Q: The target is a eukaryotic ADP-ribosylation factor: MGILMTGLDAAGKTTILYKLRLGEVVTTIPTIGFNVETVEYKNILFRCWDVGGPDKIRPLWRHYYTDTSCIIFVVDSNDRYRLPQVVEEMNTLLREDRMRHLPLLVFANKQDLPWAMTVNEVKENLGLEEVGRGRPWLIQGTSAATGDGLYEGLDWLSQILQKS

The starting design is a 75-residue minibinder: DLTIAERYRIAKAEFGVELGKELAVAAIVLRDARSGVSQAPPNSRRVRRARRFIRRHRRPYRRFVRRLRRVARAR

Predicted complex (target, then binder):
């Protein structure tokens, strides 16, 4: 059972991993130039990496898709000007055959910042109603800095995975 | 009134992934600057970069903005 947590750099993914305190975070430094952070907890494997980067790195992500049961996509709610890139990377990932029907949890992260977009603004600006057709999905407001919203999102995901 | 996803989808379809991303960002930055949004102050690095980008890509940008207006009116 594997959870893919991804998103653009600086969205707060590593902070979320540490805040969840699920286990020891192990950083793999592959010779191929992209890093995977992993946490194993009770036979669940969290794998975390940044989307984006050179096209030649993207085929290497497929190595991890076989074990993936669901996707957490982390978004910086305080940076609307990177949202076009988020849309591109999210759509590219979710069009992969292996990813197409997997449950999707979106963390609208950094809600603690005073100018962050609301959860609804993030949902609308990413087009999540369209992205979510044909799969279970949820958007959850979070702050990795405080921990707010993280366990609510994971509770939803746990319920979805138990029903499959 | 178009969402960021809708704006990017339009830009990608006409101009491809890389130019489409930059056009979508420039349009949003300048909209926010005209509207007084605090994240896009008029003299900011972000607004200067968007204006510099537009000077280099005036024709594609004008086409993109006109297309956004037509799509917004059709809704």
């Amino acid at each position: 059972m594997g959870i893919l947590m991804t998103g653009l750099d600086a969205a707060g993914k590593t902070t979320i991993l540490y805040k969840l305190r699920l286990g020891e975070v192990v950083t793999t430094i592959p010779t191929i130039g992209f890093n995977v952070e992993t946490v194993e907890y009770k036979n669940i494997l969290f794998r975390c990496w940044d989307v984006g980067g050179p096209d030649k790195i993207r085929p290497l992500w497929r190595h991890y898709y076989t074990d993936t049961s669901c996707i957490i996509f982390v978004v910086d709610s305080n940076d609307r000007y990177r949202l076009p890139q988020v849309v591109e990377e999210m759509n590219t990932l979710l069009r992969e055959d292996r990813m197409r029907h997997l449950p999707l949890l979106v963390f609208a992260n950094k809600q603690d910042l005073p100018w962050a977009m609301t959860v609804n603004e993030v949902k609308e600006n990413l087009g999540l109603e369209e992205v979510g057709r044909g799969r279970p999905w949820l958007i959850q407001g979070t702050s990795a800095a405080t921990g707010d919203g993280l366990y609510e999102g994971l509770d939803w995901l746990s319920q979805i995975l138990q029903k499959s | 009134d178009l969402t960021i996803a809708e704006r990017y989808r339009i830009a990608k379809a006409e101009f491809g992934v890389e130019l489409g991303k930059e056009l979508a960002v420039a349009a949003i930055v300048l909209r926010d600057a005209r509207s007084g949004v605090s994240q896009a102050p008029p003299n900011s690095r972000r607004v200067r970069r968007a204006r510099r980008f537009i000077r280099r890509h005036r024709r594609p940008y004008r086409r993109f903005v006109r297309r956004l207006r037509r799509v917004a009116r059709a809704r």

How does it sit?

A: The binder's first helix lies against target residues Leu83, Pro84, Val87, Glu88, Asn125 and Leu126. Its second helix runs along target Arg80 to Glu88, its third touches Tyr81, and a loop reaches Trp115. All structures and outcomes here are computed predictions, untested by experiment.

Q: Binder Tyr8, in helix 1, packs against target Pro84, Val87 and Glu88, hydrogen-bonding to the last. After Tyr8Phe, does predicted binding go down?

A: Yes, sharply, and no reliable pose emerges. Phenylalanine keeps the ring but lacks the hydroxyl, so the bond to Glu88 probably matters.

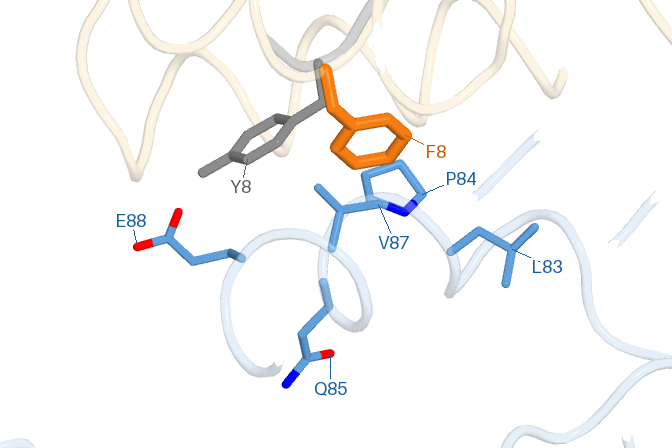
Tyr8Phe overlaid on the earlier pose near target Pro84, Val87 and Glu88, with the old side chain gray, the new orange and target residues blue. In every panel, a dashed line is a polar contact in that particular model; the text follows the consensus of the predictions, so the two can differ.

Q: Binder Gln39, in the loop, rests on target Trp115. Estimate whether Gln39Arg improves, impairs or maintains binding.

A: It likely impairs it greatly, leaving the placement uncertain. The added positive charge may be unwelcome near target Arg80.

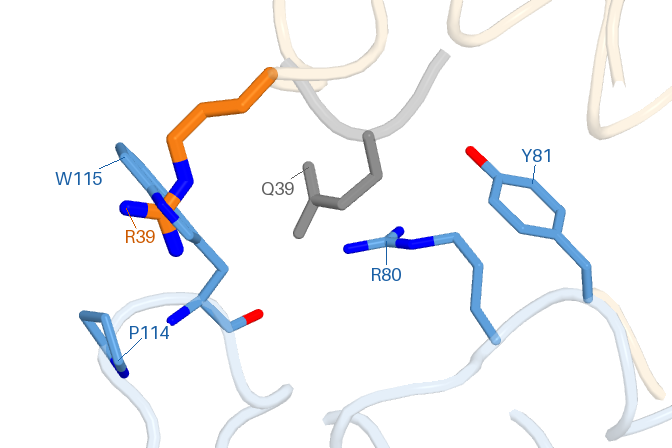
Gln39Arg overlaid on the earlier pose, with target Arg80 and Trp115.

Q: Binder Ile4, in helix 1, touches target Leu83, Pro84 and Asn125, with a backbone hydrogen bond to Asn125. Could Ile4Met weaken the predicted interaction?

A: Yes, severely, and the model cannot settle on a pose. Flexible methionine may fill this spot less well than compact, branched isoleucine.

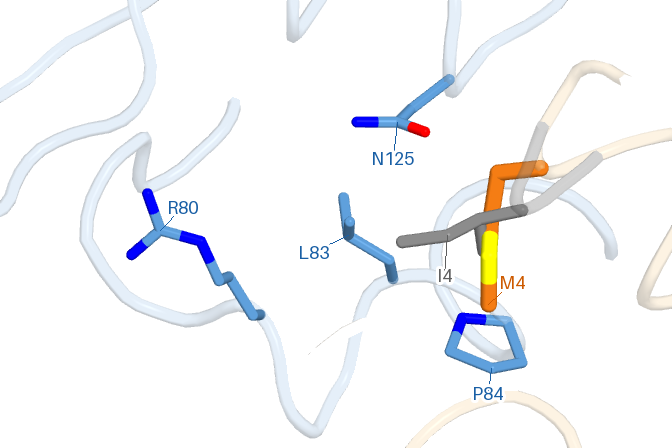
Ile4Met beside target Leu83, Pro84 and Asn125.

Q: Binder Val17, in helix 2, leans on target Glu88. Does Val17Tyr make predicted binding better?

A: No, much worse, with no dependable pose. A large ring may crowd a space that suits valine.

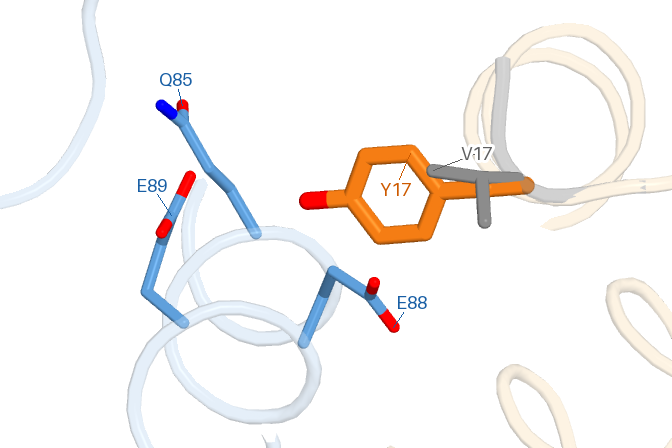
Val17Tyr overlaid on the earlier pose, with target Gln85, Glu88 and Glu89.

Q: Binder Ala5, in helix 1, sits against target Val87 and Leu126, its backbone bonding to that of Asn125. Does Ala5Gln cost any predicted binding?

A: Yes, a great deal, and the docking becomes uncertain. Helices this close probably leave no room for glutamine.

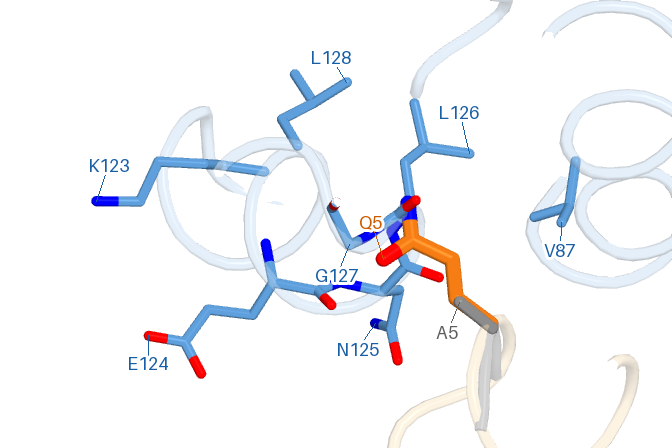
Ala5Gln overlaid on the earlier pose, with target Val87, Asn125 and Leu126.

Q: Binder Ile10, in helix 1, has no lasting target contact. After Ile10Val, does predicted binding drop?

A: No, it rises, and this design becomes the incumbent. Val10 also stays off the target, but binder Val25 now touches Tyr81 and binder Ser38 touches Trp115. The smaller side chain may let the binder settle differently.

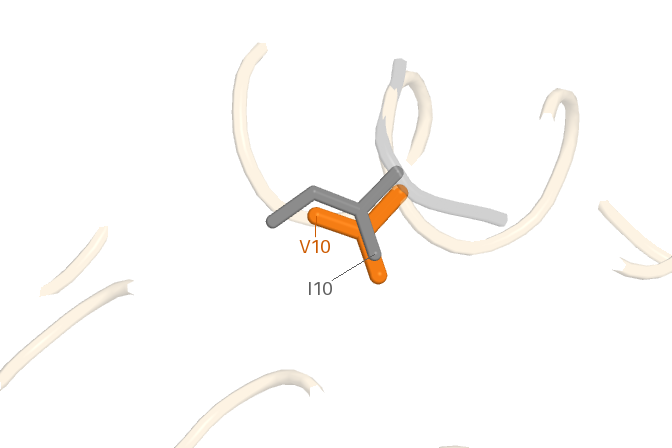
Ile10Val, with no target residue close enough to draw.

Q: Binder Glu22, in helix 2, also lacks a stable target contact. Which way would you estimate Glu22Lys moves the incumbent's binding?

A: Likely far down, with no convincing pose. Contacts don't explain this, though reversing a charge could unsettle such an arginine-rich binder.

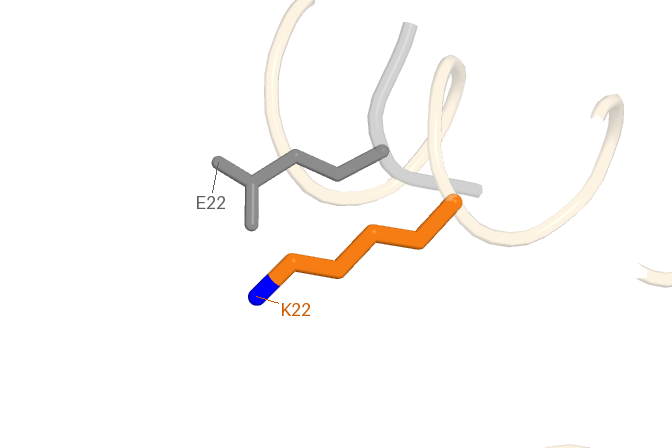
Glu22Lys, with no target residue in drawing range.

Q: Binder Asn43, in helix 3, makes no regular contact with the target. Could Asn43Met weaken the interaction?

A: Unlikely; it is predicted to strengthen it, and joins Ile10Val in the incumbent. Met43 packs against target Tyr81, while binder Gln39 loses its packing and hydrogen bond with Trp115. Nonpolar contact with the tyrosine ring seems to outweigh that loss.

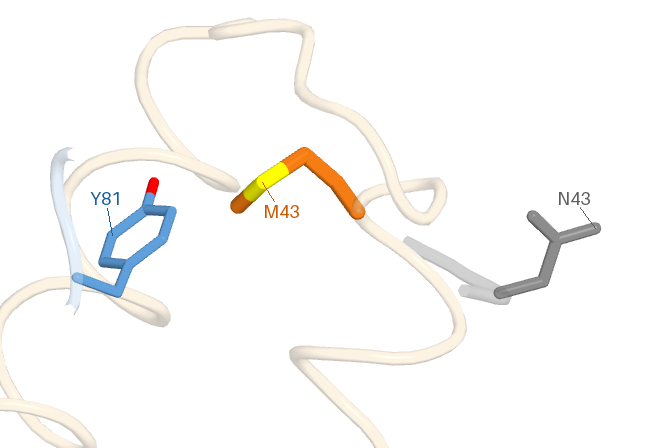
Asn43Met beside target Tyr81, with the old binder overlaid on the new pose.

Q: Binder Lys21, in helix 2, lies against target Gln85. Does Lys21Ile improve modelled binding?

A: No, it is far worse, and no trustworthy pose remains. Polar Gln85 may suit a flexible, charged neighbour better than a stiff, greasy one.

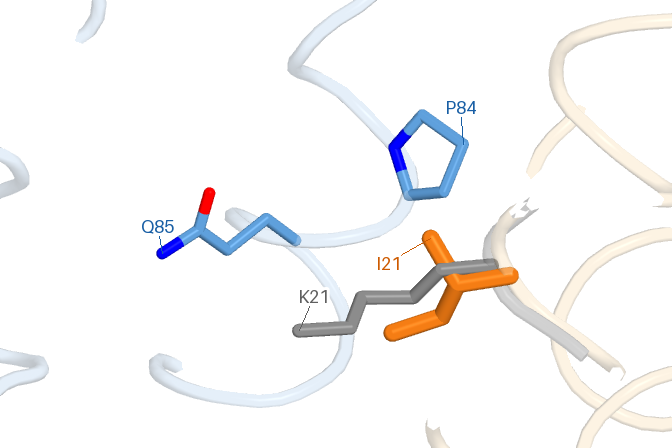
Lys21Ile overlaid on the earlier pose, with target Pro84 and Gln85.

Q: Binder Asp32, in helix 2, forms a salt bridge with target Arg80, and both packs against and hydrogen-bonds to Tyr81. Does Asp32Glu cost anything?

A: Yes, much predicted binding is lost. Yet Glu32 keeps those interactions, and binder Ile28 adds contact with Pro84. The contacts leave this unexplained; perhaps the longer side chain holds them under strain.

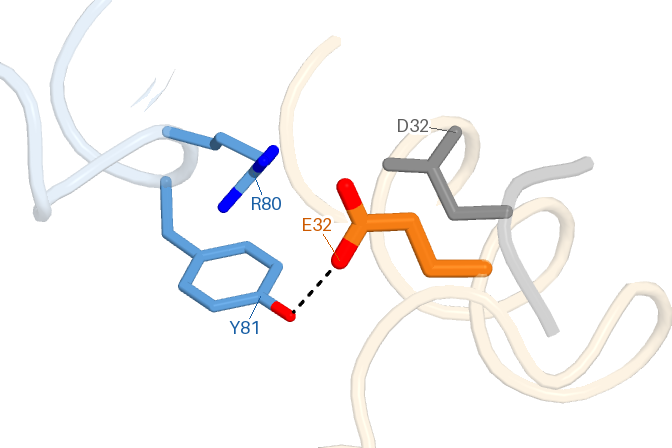
Asp32Glu beside target Arg80 and Tyr81.

Q: Binder Ser38, in the loop, touches target Trp115. With Ser38Pro, does predicted binding fall?

A: No, it goes up, and the edit enters the incumbent. Pro38 keeps the Trp115 contact, binder Pro41 joins it, and binder Gln39 hydrogen-bonds to target Arg80. Proline probably stiffens the loop in a useful shape while offering tryptophan a nonpolar ring.

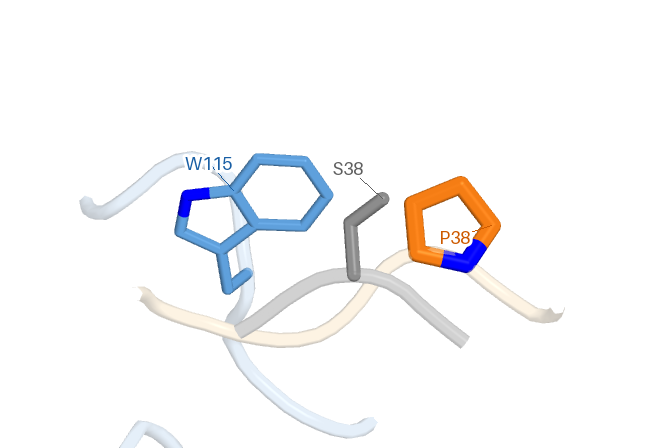
Ser38Pro beside target Trp115.

Q: Binder Arg46, in helix 3, packs against target Tyr81. Estimate whether Arg46Pro helps, hurts or maintains binding.

A: It likely hurts badly, leaving the pose unresolved. Proline removes the long side chain and may disrupt the helix.

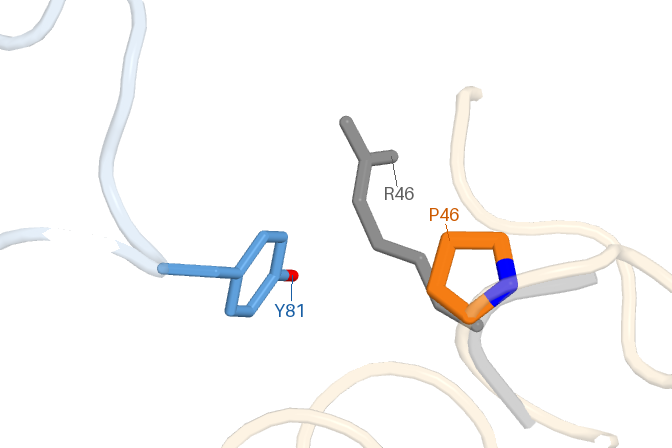
Arg46Pro overlaid on the earlier pose, with target Tyr81.

Q: Binder Ile28, in helix 2, also meets target Tyr81. Could Ile28Ala weaken the interaction?

A: Yes, it likely weakens it greatly. Ala28 still touches Tyr81, but the pose shifts: binder Thr3 leaves Glu124, and binder Ile4 loses its packing and hydrogen bond with Asn125. Isoleucine's bulk apparently helps position the whole binder.

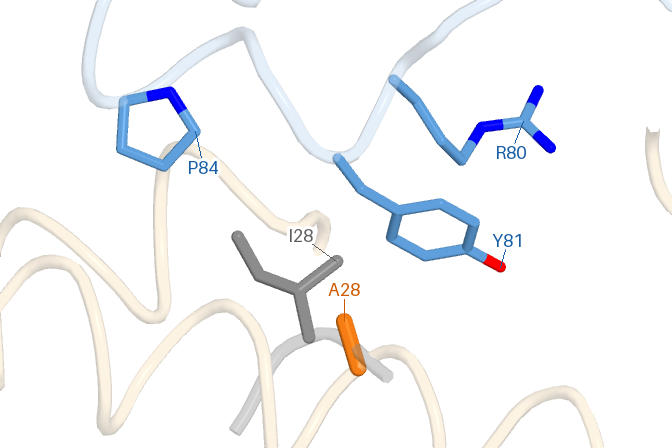
Ile28Ala near target Arg80, Tyr81 and Pro84.

Q: Binder Phe64, in helix 4, has no persistent target contact. Does Phe64His give better predicted binding?

A: No, it stays about the same, so the incumbent stands. His64 also sits off the interface, which may explain the tolerance, although binder Asp32 loses its salt bridge to target Arg80.

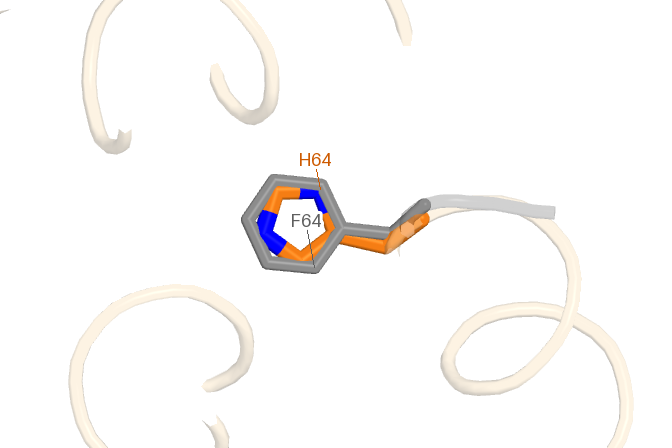
Phe64His, with no target residue near enough to show.

Q: Binder Arg9, in helix 1, started with a salt bridge to target Glu130 but only grazes it in the incumbent. Does Arg9Asp carry a cost?

A: Yes, a large loss of predicted binding. Asp9 makes no lasting target contact, and its negative charge may repel Glu130.

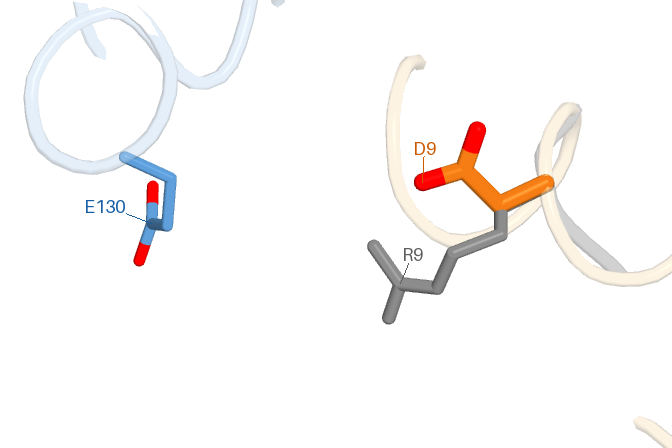
Arg9Asp near target Glu130.

Q: Binder Ile4 still meets target Leu83, Pro84 and Asn125. After Ile4Leu, does predicted binding go down?

A: Yes, steeply. Leu4 keeps Leu83 and Pro84 but loses Asn125. Binder Ala5 loses Val87 and its backbone bond to Asn125, and Thr3 leaves Glu124, despite new packing of Ala5 on Asn125 and binder Lys21 on Pro84. Given the methionine step too, isoleucine's branching near the backbone seems important.

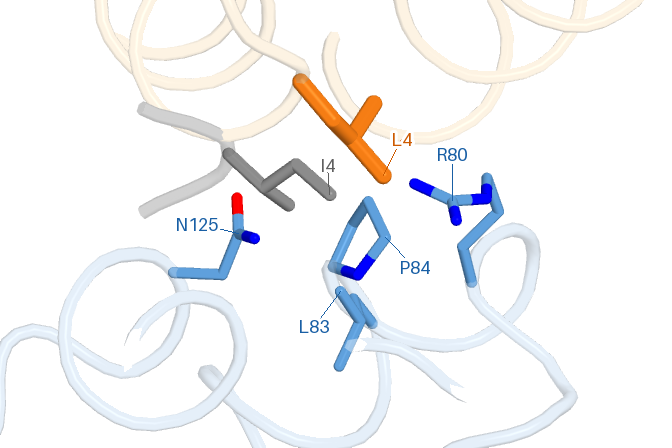
Ile4Leu beside target Leu83, Pro84 and Asn125.

Q: Which design comes out best overall?

A: The one carrying Ile10Val + Ser38Pro + Asn43Met, predicted to bind far better than the start, with a confidently modelled interface.

Its sequence is: DLTIAERYRVAKAEFGVELGKELAVAAIVLRDARSGVPQAPPMSRRVRRARRFIRRHRRPYRRFVRRLRRVARAR

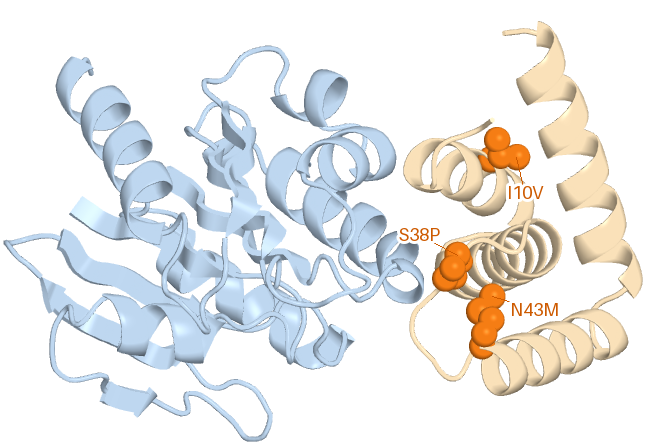
The final complex, with the target pale blue, the binder pale orange and the changed side chains as orange spheres.

Q: What does this target want from a binder?

A: The predictions favor a close fit from helix 1: isoleucine at binder position 4 against target Leu83, Pro84 and Asn125, a small residue at 5, and tyrosine at 8 bonding to Glu88. They favor surrounding target Tyr81 with binder Ile28, Met43, Arg46 and the short, acidic Asp32. In the loop, they favor proline at 38 against target Trp115 and glutamine at 39 beside Arg80. Away from the interface, valine does better than isoleucine at 10.

They disfavor extra bulk at binder positions 5 and 17, lost bulk at 28, a greasy replacement for Lys21, proline at 46 and charge reversals at 9 or 22. Even conservative swaps at 4, 8 and 32 are predicted to cost heavily.